# Reviewing a nanobody against a DUF86 protein

A tyrosine on one of the target's helices stands out at this site, offering both a broad aromatic face and a polar hydroxyl. Around it lie nonpolar side chains, glycines, arginines and an acidic loop. The target is a DUF86 domain-containing protein from Methanomicrobiales, and the binder is a 124-residue nanobody. Every structure and binding outcome described here was computed, and none was measured.

Target sequence: MKDAMLYLIHIRECTDRIARYTQGGKEAFLADEMIQDAVLRNLQTLAESTQRLDEGLKVNHPEIDWRGISGFRNILVHQYLSVNPLRVWNVIEQYLPLLAGTVARMLEEIGDE

Starting nanobody: QVKLEESGGGLVQAGGSLRLSCAASERTASDYAMAWFRQAPGAEREFVAVILSNGAIAYYADSVKGRFTISRDNAKVTVYLQMNNLKREDTAVYFCAVAPMPLPKATVEDVDYWGQGTQVTVSS

Structure prediction before any mutation:
Amino acid sequence: MKDAMLYLIHIRECTDRIARYTQGGKEAFLADEMIQDAVLRNLQTLAESTQRLDEGLKVNHPEIDWRGISGFRNILVHQYLSVNPLRVWNVIEQYLPLLAGTVARMLEEIGDE
Amino acid sequence: QVKLEESGGGLVQAGGSLRLSCAASERTASDYAMAWFRQAPGAEREFVAVILSNGAIAYYADSVKGRFTISRDNAKVTVYLQMNNLKREDTAVYFCAVAPMPLPKATVEDVDYWGQGTQVTVSS
């Protein structure tokens, strides 16, 4: 419970930082290696926090592909020289809003009890 | 490294059905989202469907919603595409793919591993 809240808060902070870093949009992101590096760092640590989450919490949220996040983290760690920024942008645009919404609900569930 | 082997393609009349299968060579493929893409002659490869690693949620291209169903059997490390009410515009080479992030509008850039493809031809 206490450890889960810490990891969920960290994931939320990472999604918030990425949103701020990418406010300039897709073209700005694709053109700026510094923004790309900052986003990649946050995605990596976000993914590590999802690996630390209790499995009992994850089973209640099957809308998130928790194993897929671990697979993506392995790509970022082991193949970082070949990571396509367009692929990273697709994750930011399509996946992070879903994950952020789920994390907010998980935090409310823990807070209600 | 994951090898993907598609099967089940062939010639079918419009309105008919086919079921495609894709077997993965590595157990680790069951840890990833898996997808189908297709490529018609002279066109770019396009997203068809993706299913989460746990099988709980699937996303479909608008052009196939209601007609195609993606499913998976993680014990066999296999993903399926049931294609019903086939139309001539469904004629394409169908590719199995591994895409760790199940994105509703996945693109070729989101894919880590591709199969060699299986031809589906829909005749009138």
């Amino acid at each position: 419970m206490k450890d889960a809240m810490l990891y969920l808060i960290h994931i939320r902070e990472c999604t918030d930082r990425i949103a701020r870093y990418t406010q300039g949009g897709k073209e700005a992101f694709l053109a700026d290696e510094m923004i790309q590096d900052a986003v990649l760092r946050n995605l990596q640590t976000l993914a590590e926090s999802t690996q630390r989450l209790d499995e009992g919490l994850k089973v209640n949220h099957p809308e998130i592909d928790w194993r897929g996040i671990s697979g993506f983290r392995n790509i970022l760690v082991h193949q970082y020289l070949s990571v396509n920024p367009l692929r990273v942008w697709n994750v930011i645009e399509q996946y992070l809003p879903l994950l952020a919404g789920t994390v907010a609900r998980m935090l409310e569930e823990i807070g209600d009890e | 490294q994951v090898k993907l082997e598609e099967s089940g393609g062939g010639l079918v009349q419009a309105g008919g059905s086919l079921r495609l299968s894709c077997a993965a060579s590595e157990r680790t493929a069951s840890d990833y989202a898996m997808a189908w893409f297709r490529q018609a002659p002279g066109a770019e490869r396009e997203f068809v469907a993706v299913i989460l690693s746990n099988g709980a949620i699937a996303y479909y291209a608008d052009s196939v919603k209601g007609r195609f169903t993606i499913s998976r059997d993680n014990a066999k490390v296999t993903v399926y595409l049931q294609m019903n009410n086939l139309k001539r515009e469904d004629t394409a080479v169908y590719f199995c793919a591994v895409a760790p992030m199940p994105l509703p509008k996945a693109t070729v850039e989101d894919v880590d591993y591709w199969g060699q493809g299986t031809q589906v031809t829909v005749s009138s």

Numbering is sequential along each chain and follows no antibody scheme. Each design was built from, and compared with, the best sequence so far, called the parent sequence. All replacements were in the binder.

## 1. A56V/T107I

A56V/T107I was predicted to impair binding severely. In the starting nanobody, CDR2 Ala56 grazed target Pro62, and CDR3 Thr107 hydrogen-bonded to target Asn90. Isoleucine cannot make that side-chain bond, but the variant could not be placed reliably, so the cause remained open. The starting sequence stayed the parent.

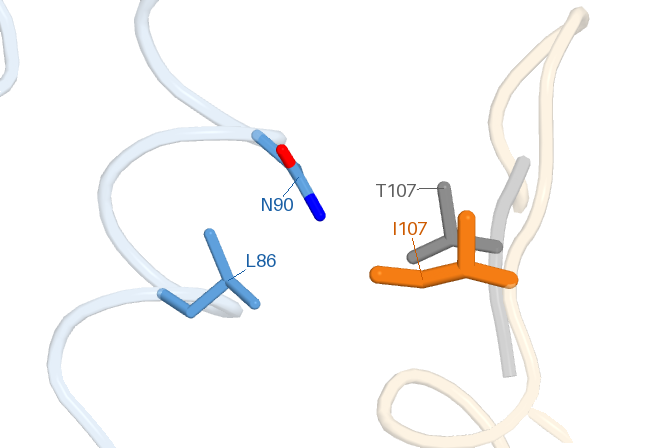
T107I beside target Leu86 and Asn90, with the old side chain gray, the new one orange and target residues blue. Dashes in these pictures mark polar contacts in a single prediction; the text follows the consensus of the predictions, so the two can differ.

## 2. A33H/L52Y/S53D/P102K

With A33H/L52Y/S53D/P102K, the modelled interaction became much weaker. All four original residues lay near target Asp65: Ala33 brushed it, Leu52 and Pro102 rested against it, and Ser53 hydrogen-bonded to it. Pro102 also met target Tyr95. An aspartate at 53 may have repelled Asp65, though no dependable pose emerged to test this. The set was dropped.

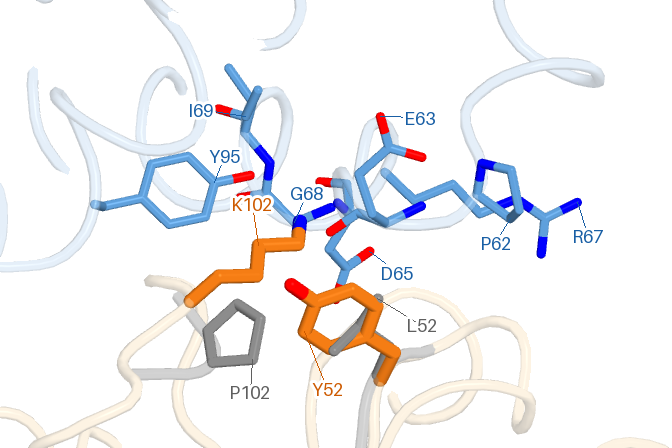
L52Y and P102K laid onto the parent's pose, near target Glu63, Asp65, Arg67 and Tyr95.

## 3. M101V/P104W/E109Q/D112L

M101V/P104W/E109Q/D112L brought a large predicted loss and was discarded. In CDR3, Met101 had nestled among target Ile69, Phe72, Val91 and Tyr95, while Pro104 met target Gln94 and Glu109 met target Leu86. Valine has less reach than methionine, and leucine cannot keep Asp112's salt bridge to target Arg87. Either might have mattered, but the new arrangement was uncertain.

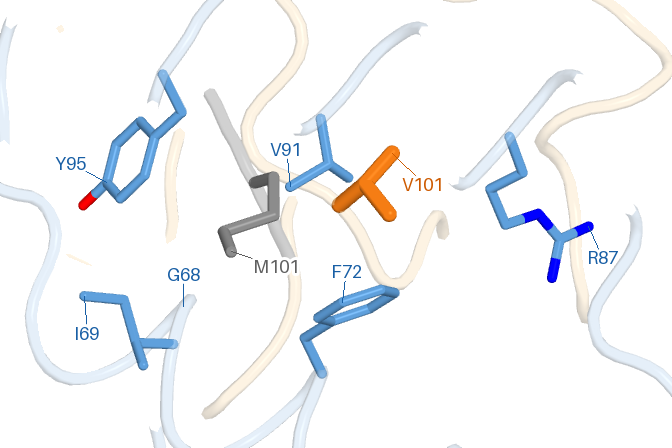
M101V among target Ile69, Phe72, Val91 and Tyr95.

## 4. L52Y/S53G/Y59M

Predicted affinity decreased sharply with L52Y/S53G/Y59M, leaving the parent unchanged. These CDR2 replacements enlarged Leu52 beside target Asp65, removed the Ser53 hydroxyl from the same area, and altered Tyr59, which only skimmed target Leu98. Tyr52 had now appeared in two predicted losses, which suggested crowding, but neither design isolated it or gave a trustworthy pose.

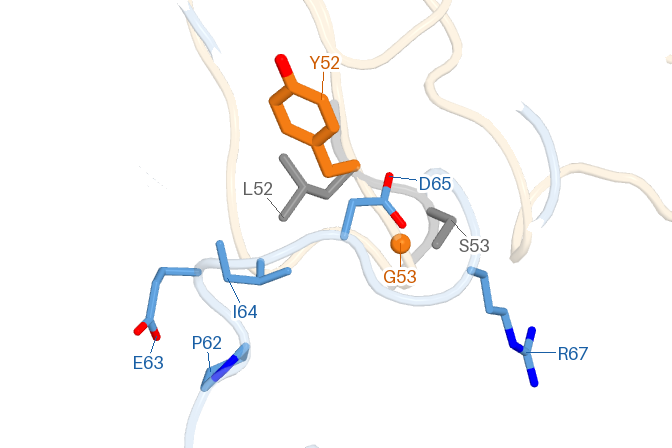
L52Y and S53G laid onto the parent's pose, beside target Glu63, Ile64, Asp65 and Arg67.

## 5. A33W/L103Q/P104R/D112Q

A33W/L103Q/P104R/D112Q scored far below the parent sequence and was set aside. Leu103 had lain against target Asn90, Gln94 and Tyr95, with Pro104 also on Gln94. The replacements made both more polar, put a bulky ring at CDR1 position 33 near target Asp65, and neutralized the binder's Asp112, a partner of target Arg87. With the pose unresolved, their effects could not be separated.

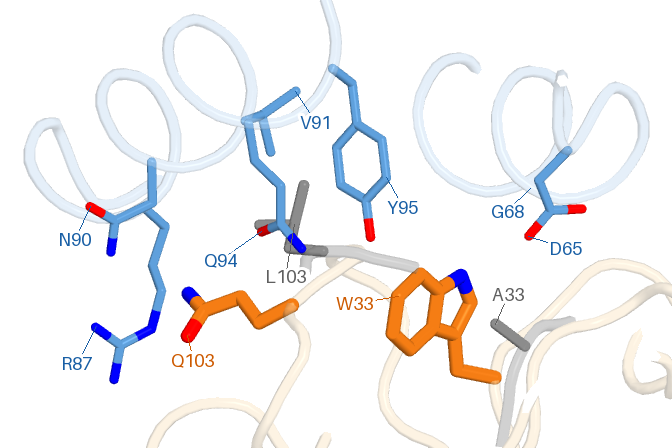
L103Q and A33W with target Asp65, Asn90, Gln94 and Tyr95.

## 6. S30F/Y32N/N54Y/D110Q

The modelled interaction weakened greatly with S30F/Y32N/N54Y/D110Q, which was not kept. Ser30 and Asn54, marginal neighbours of target Arg67 and Pro62 respectively, became large aromatics. Tyr32 lost the ring that had covered target Gly71, and Asp110, hydrogen-bonded to target Arg87 and Asn90, lost its charge. No reliable complex showed which change mattered.

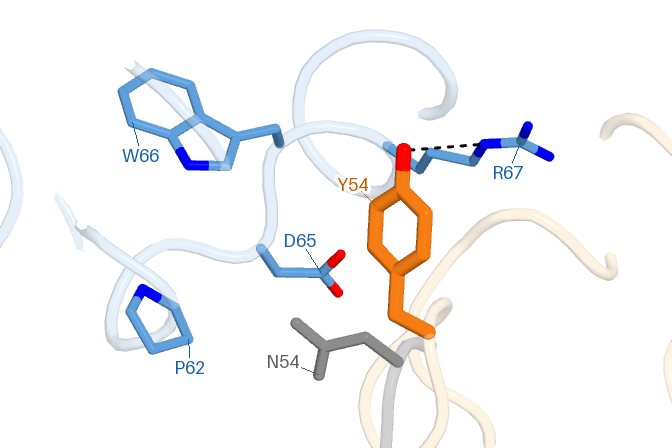
N54Y near target Pro62, Asp65, Trp66 and Arg67.

## 7. D31E/Y59H

D31E/Y59H was predicted to impair binding, so the parent stood. CDR1 Asp31 had formed a salt bridge with target Arg67, whereas Glu31 only brushed Arg67 and Gly68. His59 made no steady contact, giving up Tyr59's faint touch on target Leu98. Glutamate kept the charge, so its extra length plausibly spoiled the bridge's geometry, although the histidine may have contributed to the loss.

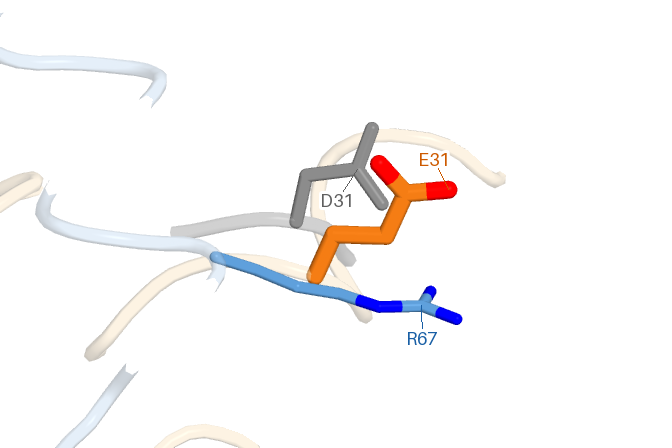
D31E beside target Arg67.

## 8. A33Y/P102K/P104L/K105T

For A33Y/P102K/P104L/K105T, predicted affinity decreased steeply, and the set was dropped. Pro102 had touched target Asp65 and Tyr95, Pro104 had met target Gln94, and Lys105 had shared a backbone hydrogen bond with Gln94. Removing both prolines may have loosened CDR3, or Tyr33 may have crowded Asp65. The model gave no convincing pose to distinguish these ideas.

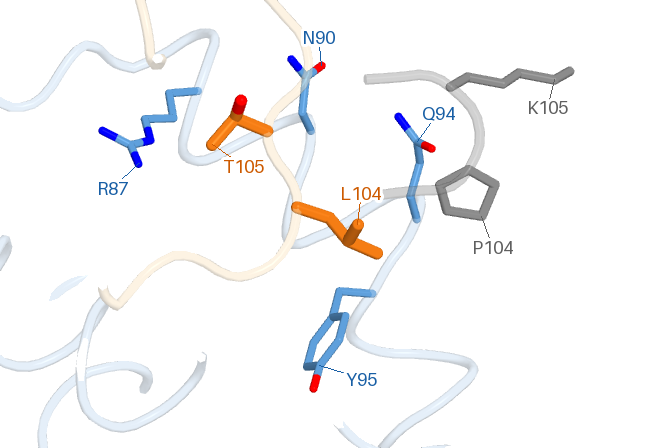
P104L and K105T laid onto the parent's pose, near target Arg87, Asn90, Gln94 and Tyr95.

## 9. S53W/P100V/P102M

S53W/P100V/P102M was predicted to improve binding and became the parent sequence. Trp53 traded serine's hydrogen bonds to target Asp65 for a seat against target Arg67, whose flat charged group suits an aromatic ring. Pro100 had only skimmed the target, but Val100 settled onto target Gly71 and Ile75. Glycine leaves room on a helix for such a branched side chain.

Met102 exchanged proline's packing against target Asp65 and Tyr95 for a backbone hydrogen bond with Asp65, while Met101 shifted from target Ile69 toward Gly68. The new nonpolar contacts probably helped, but the three replacements shared the credit.

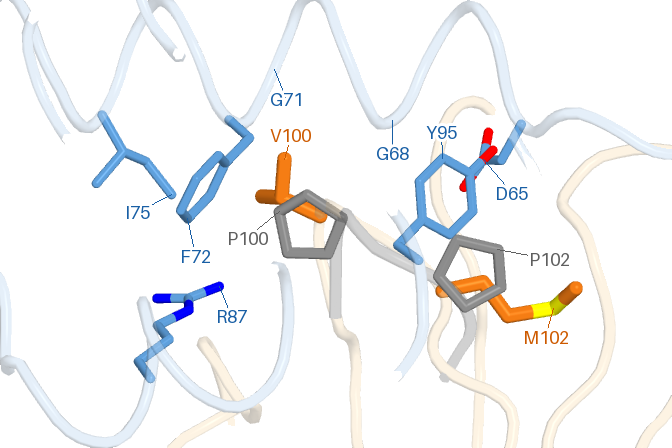
P100V and P102M with target Asp65, Gly71, Ile75 and Tyr95.

## 10. I57P/V100F/A106L/E109L

I57P/V100F/A106L/E109L scored below the new parent and was not adopted. Ile57 had rested on target Glu63, whereas Pro57 merely grazed Pro62. Phe100 kept target Ile75 but lost Gly71, suggesting that the ring fitted less closely than valine. Leu106 had no steady contact where alanine had brushed target Gln94, and Leu109 retained glutamate's contact with target Leu86.

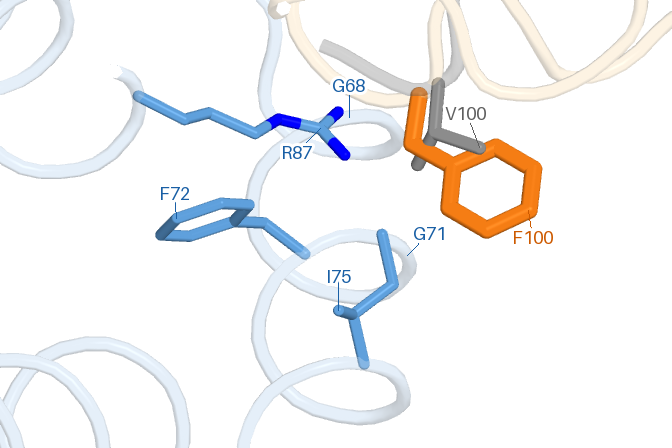
V100F near target Gly71, Phe72 and Ile75.

## 11. I57L/V100A/D110R

A large predicted loss followed I57L/V100A/D110R, and the parent was retained. Leu57 reshaped the side chain beside target Glu63, and Ala100 offered less surface to target Gly71 and Ile75. Arg110 put a positive charge where aspartate had hydrogen-bonded to target Arg87 and Asn90. Repulsion from Arg87 was plausible, but the binder's placement was too uncertain to confirm it.

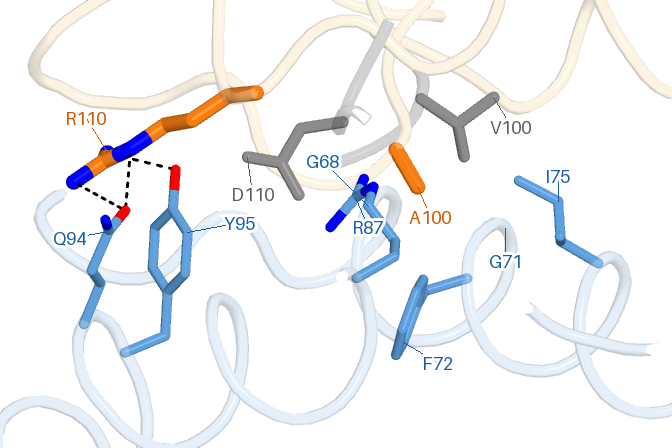
V100A and D110R with target Gly71, Ile75 and Arg87.

## 12. D31Q/L103Q

D31Q/L103Q made the modelled interaction far weaker and was discarded. Gln31 lacked the charge for aspartate's salt bridge to target Arg67. Gln103 put an amide where leucine had lain against target Asn90, Val91, Gln94 and Tyr95, a partly nonpolar surface. Both were possible costs, and no dependable pose separated them.

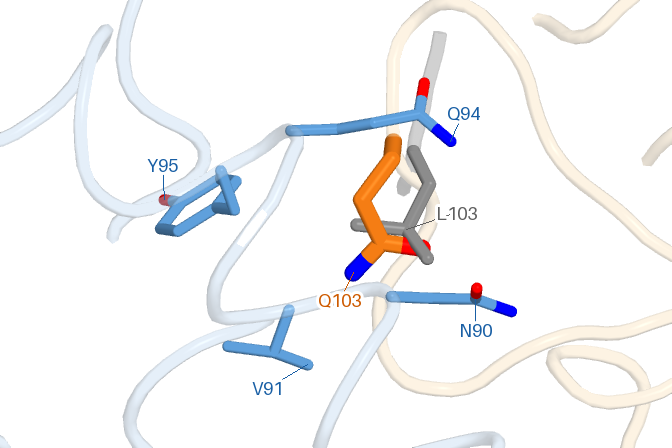
L103Q beside target Asn90, Val91, Gln94 and Tyr95.

## 13. L52S/M101L/L103P/T107I

Predicted affinity increased with L52S/M101L/L103P/T107I, which was carried forward. Ser52 only grazed target Asp65, where leucine had packed. Leu101 kept target Gly68, Phe72 and Tyr95 but lost Val91, and Pro103 kept target Asn90, Val91 and Gln94 but lost Tyr95. Ile107 swapped threonine's hydrogen bond to Asn90 for nonpolar contact with it and with target Leu86.

Elsewhere, Lys105 gained a backbone hydrogen bond with target Asn90, and Glu109 reached target Asn84. Met102 lost its bond to target Asp65, and Asp110 its packing against Asn90. CDR3 seemed to have resettled, perhaps helped by isoleucine meeting leucine, though no replacement was isolated.

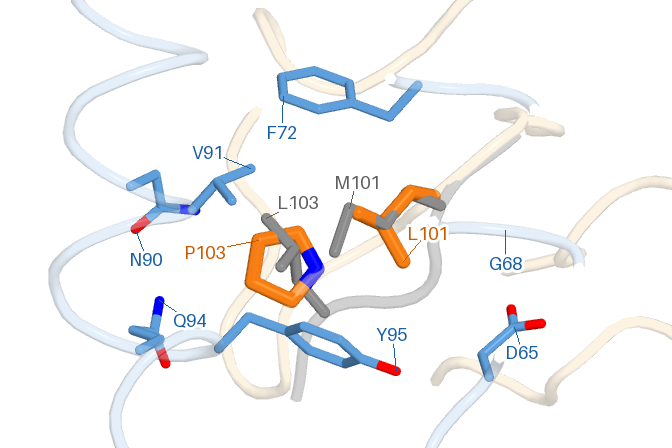
M101L and L103P with target Gly68, Phe72, Val91, Gln94 and Tyr95.

## 14. W53S/V100A/L101F/I107T

W53S/V100A/L101F/I107T scored far below its parent and was dropped. Trp53 had been lying against target Arg67 and, in this parent, hydrogen-bonding to Asp65, while Ile107 covered target Leu86 and Asn90. Both reverted to smaller polar residues. Position 100 also shrank beside target Ile75, and position 101 gained a rigid ring beside target Phe72 and Tyr95. Lost packing or crowding could have been responsible, but the pose was unresolved.

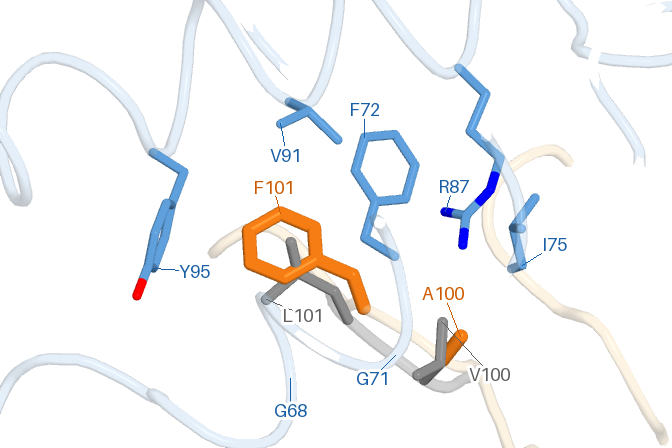
L101F and V100A with target Gly71, Phe72, Ile75 and Tyr95.

## 15. V100A/L101M

V100A/L101M was predicted to impair binding greatly, so the parent remained. Ala100 still met target Gly71 but no longer reached Ile75. Met101 kept leucine's partners and added target Ile69 and Val91, while Glu109 lost target Asn84. Since methionine broadened its contacts and had served in earlier parents, the lost valine was the likelier cause, though it was not tested alone.

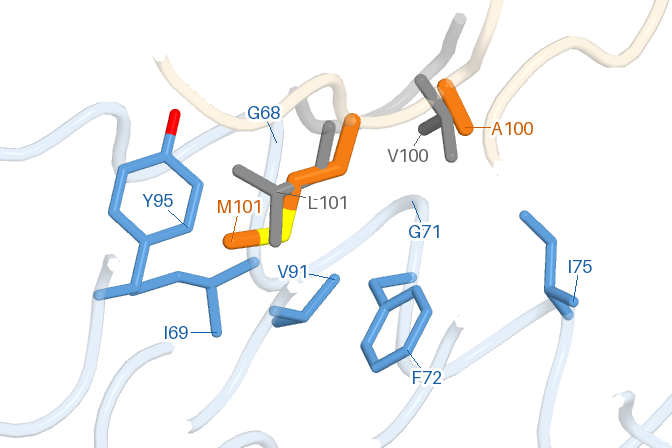
L101M and V100A with target Ile69, Gly71, Ile75, Val91 and Tyr95.

## 16. A56V/A106L

A56V/A106L produced a large predicted gain and became the parent sequence. Like the alanines before them, Val56 only brushed target Pro62 and Leu106 only brushed target Asn90, so their own contacts did not explain it. Elsewhere, Leu101 added target Ile69 and Val91, Glu109 added target Arg87, and Pro103 withdrew from target Asn90, Val91 and Gln94. An indirect shift in the loops may have seated Leu101 more fully.

Both replacements had appeared in earlier predicted losses, as had T107I. A combination's result was therefore a poor guide to its individual members.

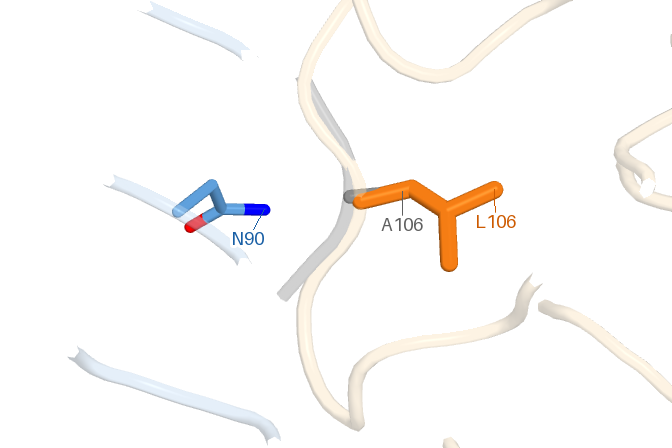
A106L beside target Asn90.

## 17. L101Q/I107Y/E109N/D110Y

With L101Q/I107Y/E109N/D110Y, the modelled interaction became much weaker, and the parent was kept. Gln101 put a polar amide into the nonpolar patch around target Ile69, Phe72, Val91 and Tyr95. Tyr107 added bulk beside target Leu86 and Asn90, and the other replacements removed both Glu109's and Asp110's charges near target Arg87. Each could have been costly, but no credible pose showed which.

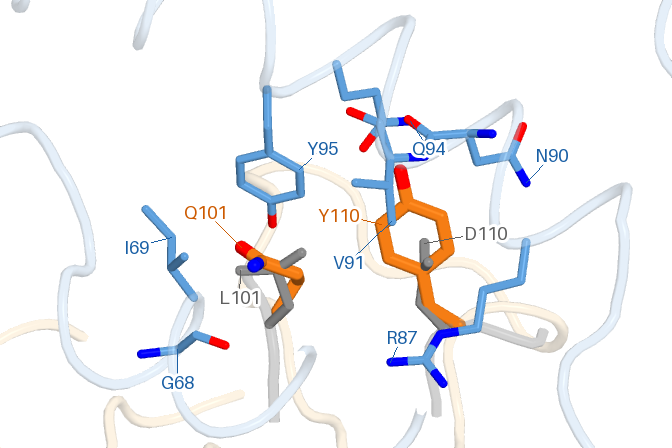
L101Q and D110Y with target Ile69, Arg87, Asn90, Val91 and Tyr95.

## The resulting nanobody

Design 16 was the best overall, carrying L52S/S53W/A56V/P100V/M101L/P102M/L103P/A106L/T107I. It scored far above the starting nanobody, and its interface was predicted with confidence.

Final sequence: QVKLEESGGGLVQAGGSLRLSCAASERTASDYAMAWFRQAPGAEREFVAVISWNGVIAYYADSVKGRFTISRDNAKVTVYLQMNNLKREDTAVYFCAVAVLMPPKLIVEDVDYWGQGTQVTVSS

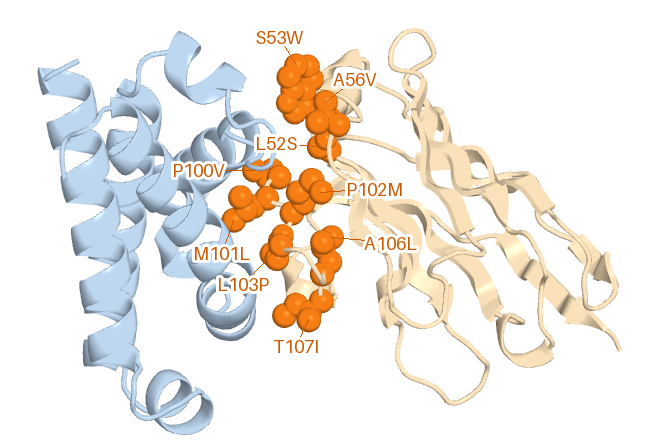
The final complex, with the target pale blue, the binder pale orange and side chains that differ from the start as orange spheres.

## What the predictions favor

The predictions favored a nonpolar centre supplied by CDR3. Binder position 101 suited leucine, or earlier methionine, against target Gly68, Ile69, Phe72, Val91 and Tyr95. Position 100 suited valine, which spanned target Gly71 and Ile75, whereas alanine and phenylalanine each lost one of them. Ile107 covered target Leu86 and Asn90, and in CDR2, Trp53 lay against target Arg67 and Ile57 against the loop from Glu63 to Asp65.

Around that centre, the models favored acids facing the target's arginines: Asp31 for Arg67, and Glu109, Asp110 and Asp112 for Arg87. Target Asn90 hydrogen-bonded with binder Asp110 and, through a backbone bond, with Lys105, while binder Pro104 rested on target Gln94. Val56 and Leu106 were favored as a pair despite little direct contact.

Changes to avoid, on these predictions, included lengthening or neutralizing Asp31, removing the charge at 110 or 112, shrinking Val100, putting glutamine at 101 or 103, and placing large aromatics at 33 or 52. All were tested only in combination, so they remain cautions about those positions and not firm rules.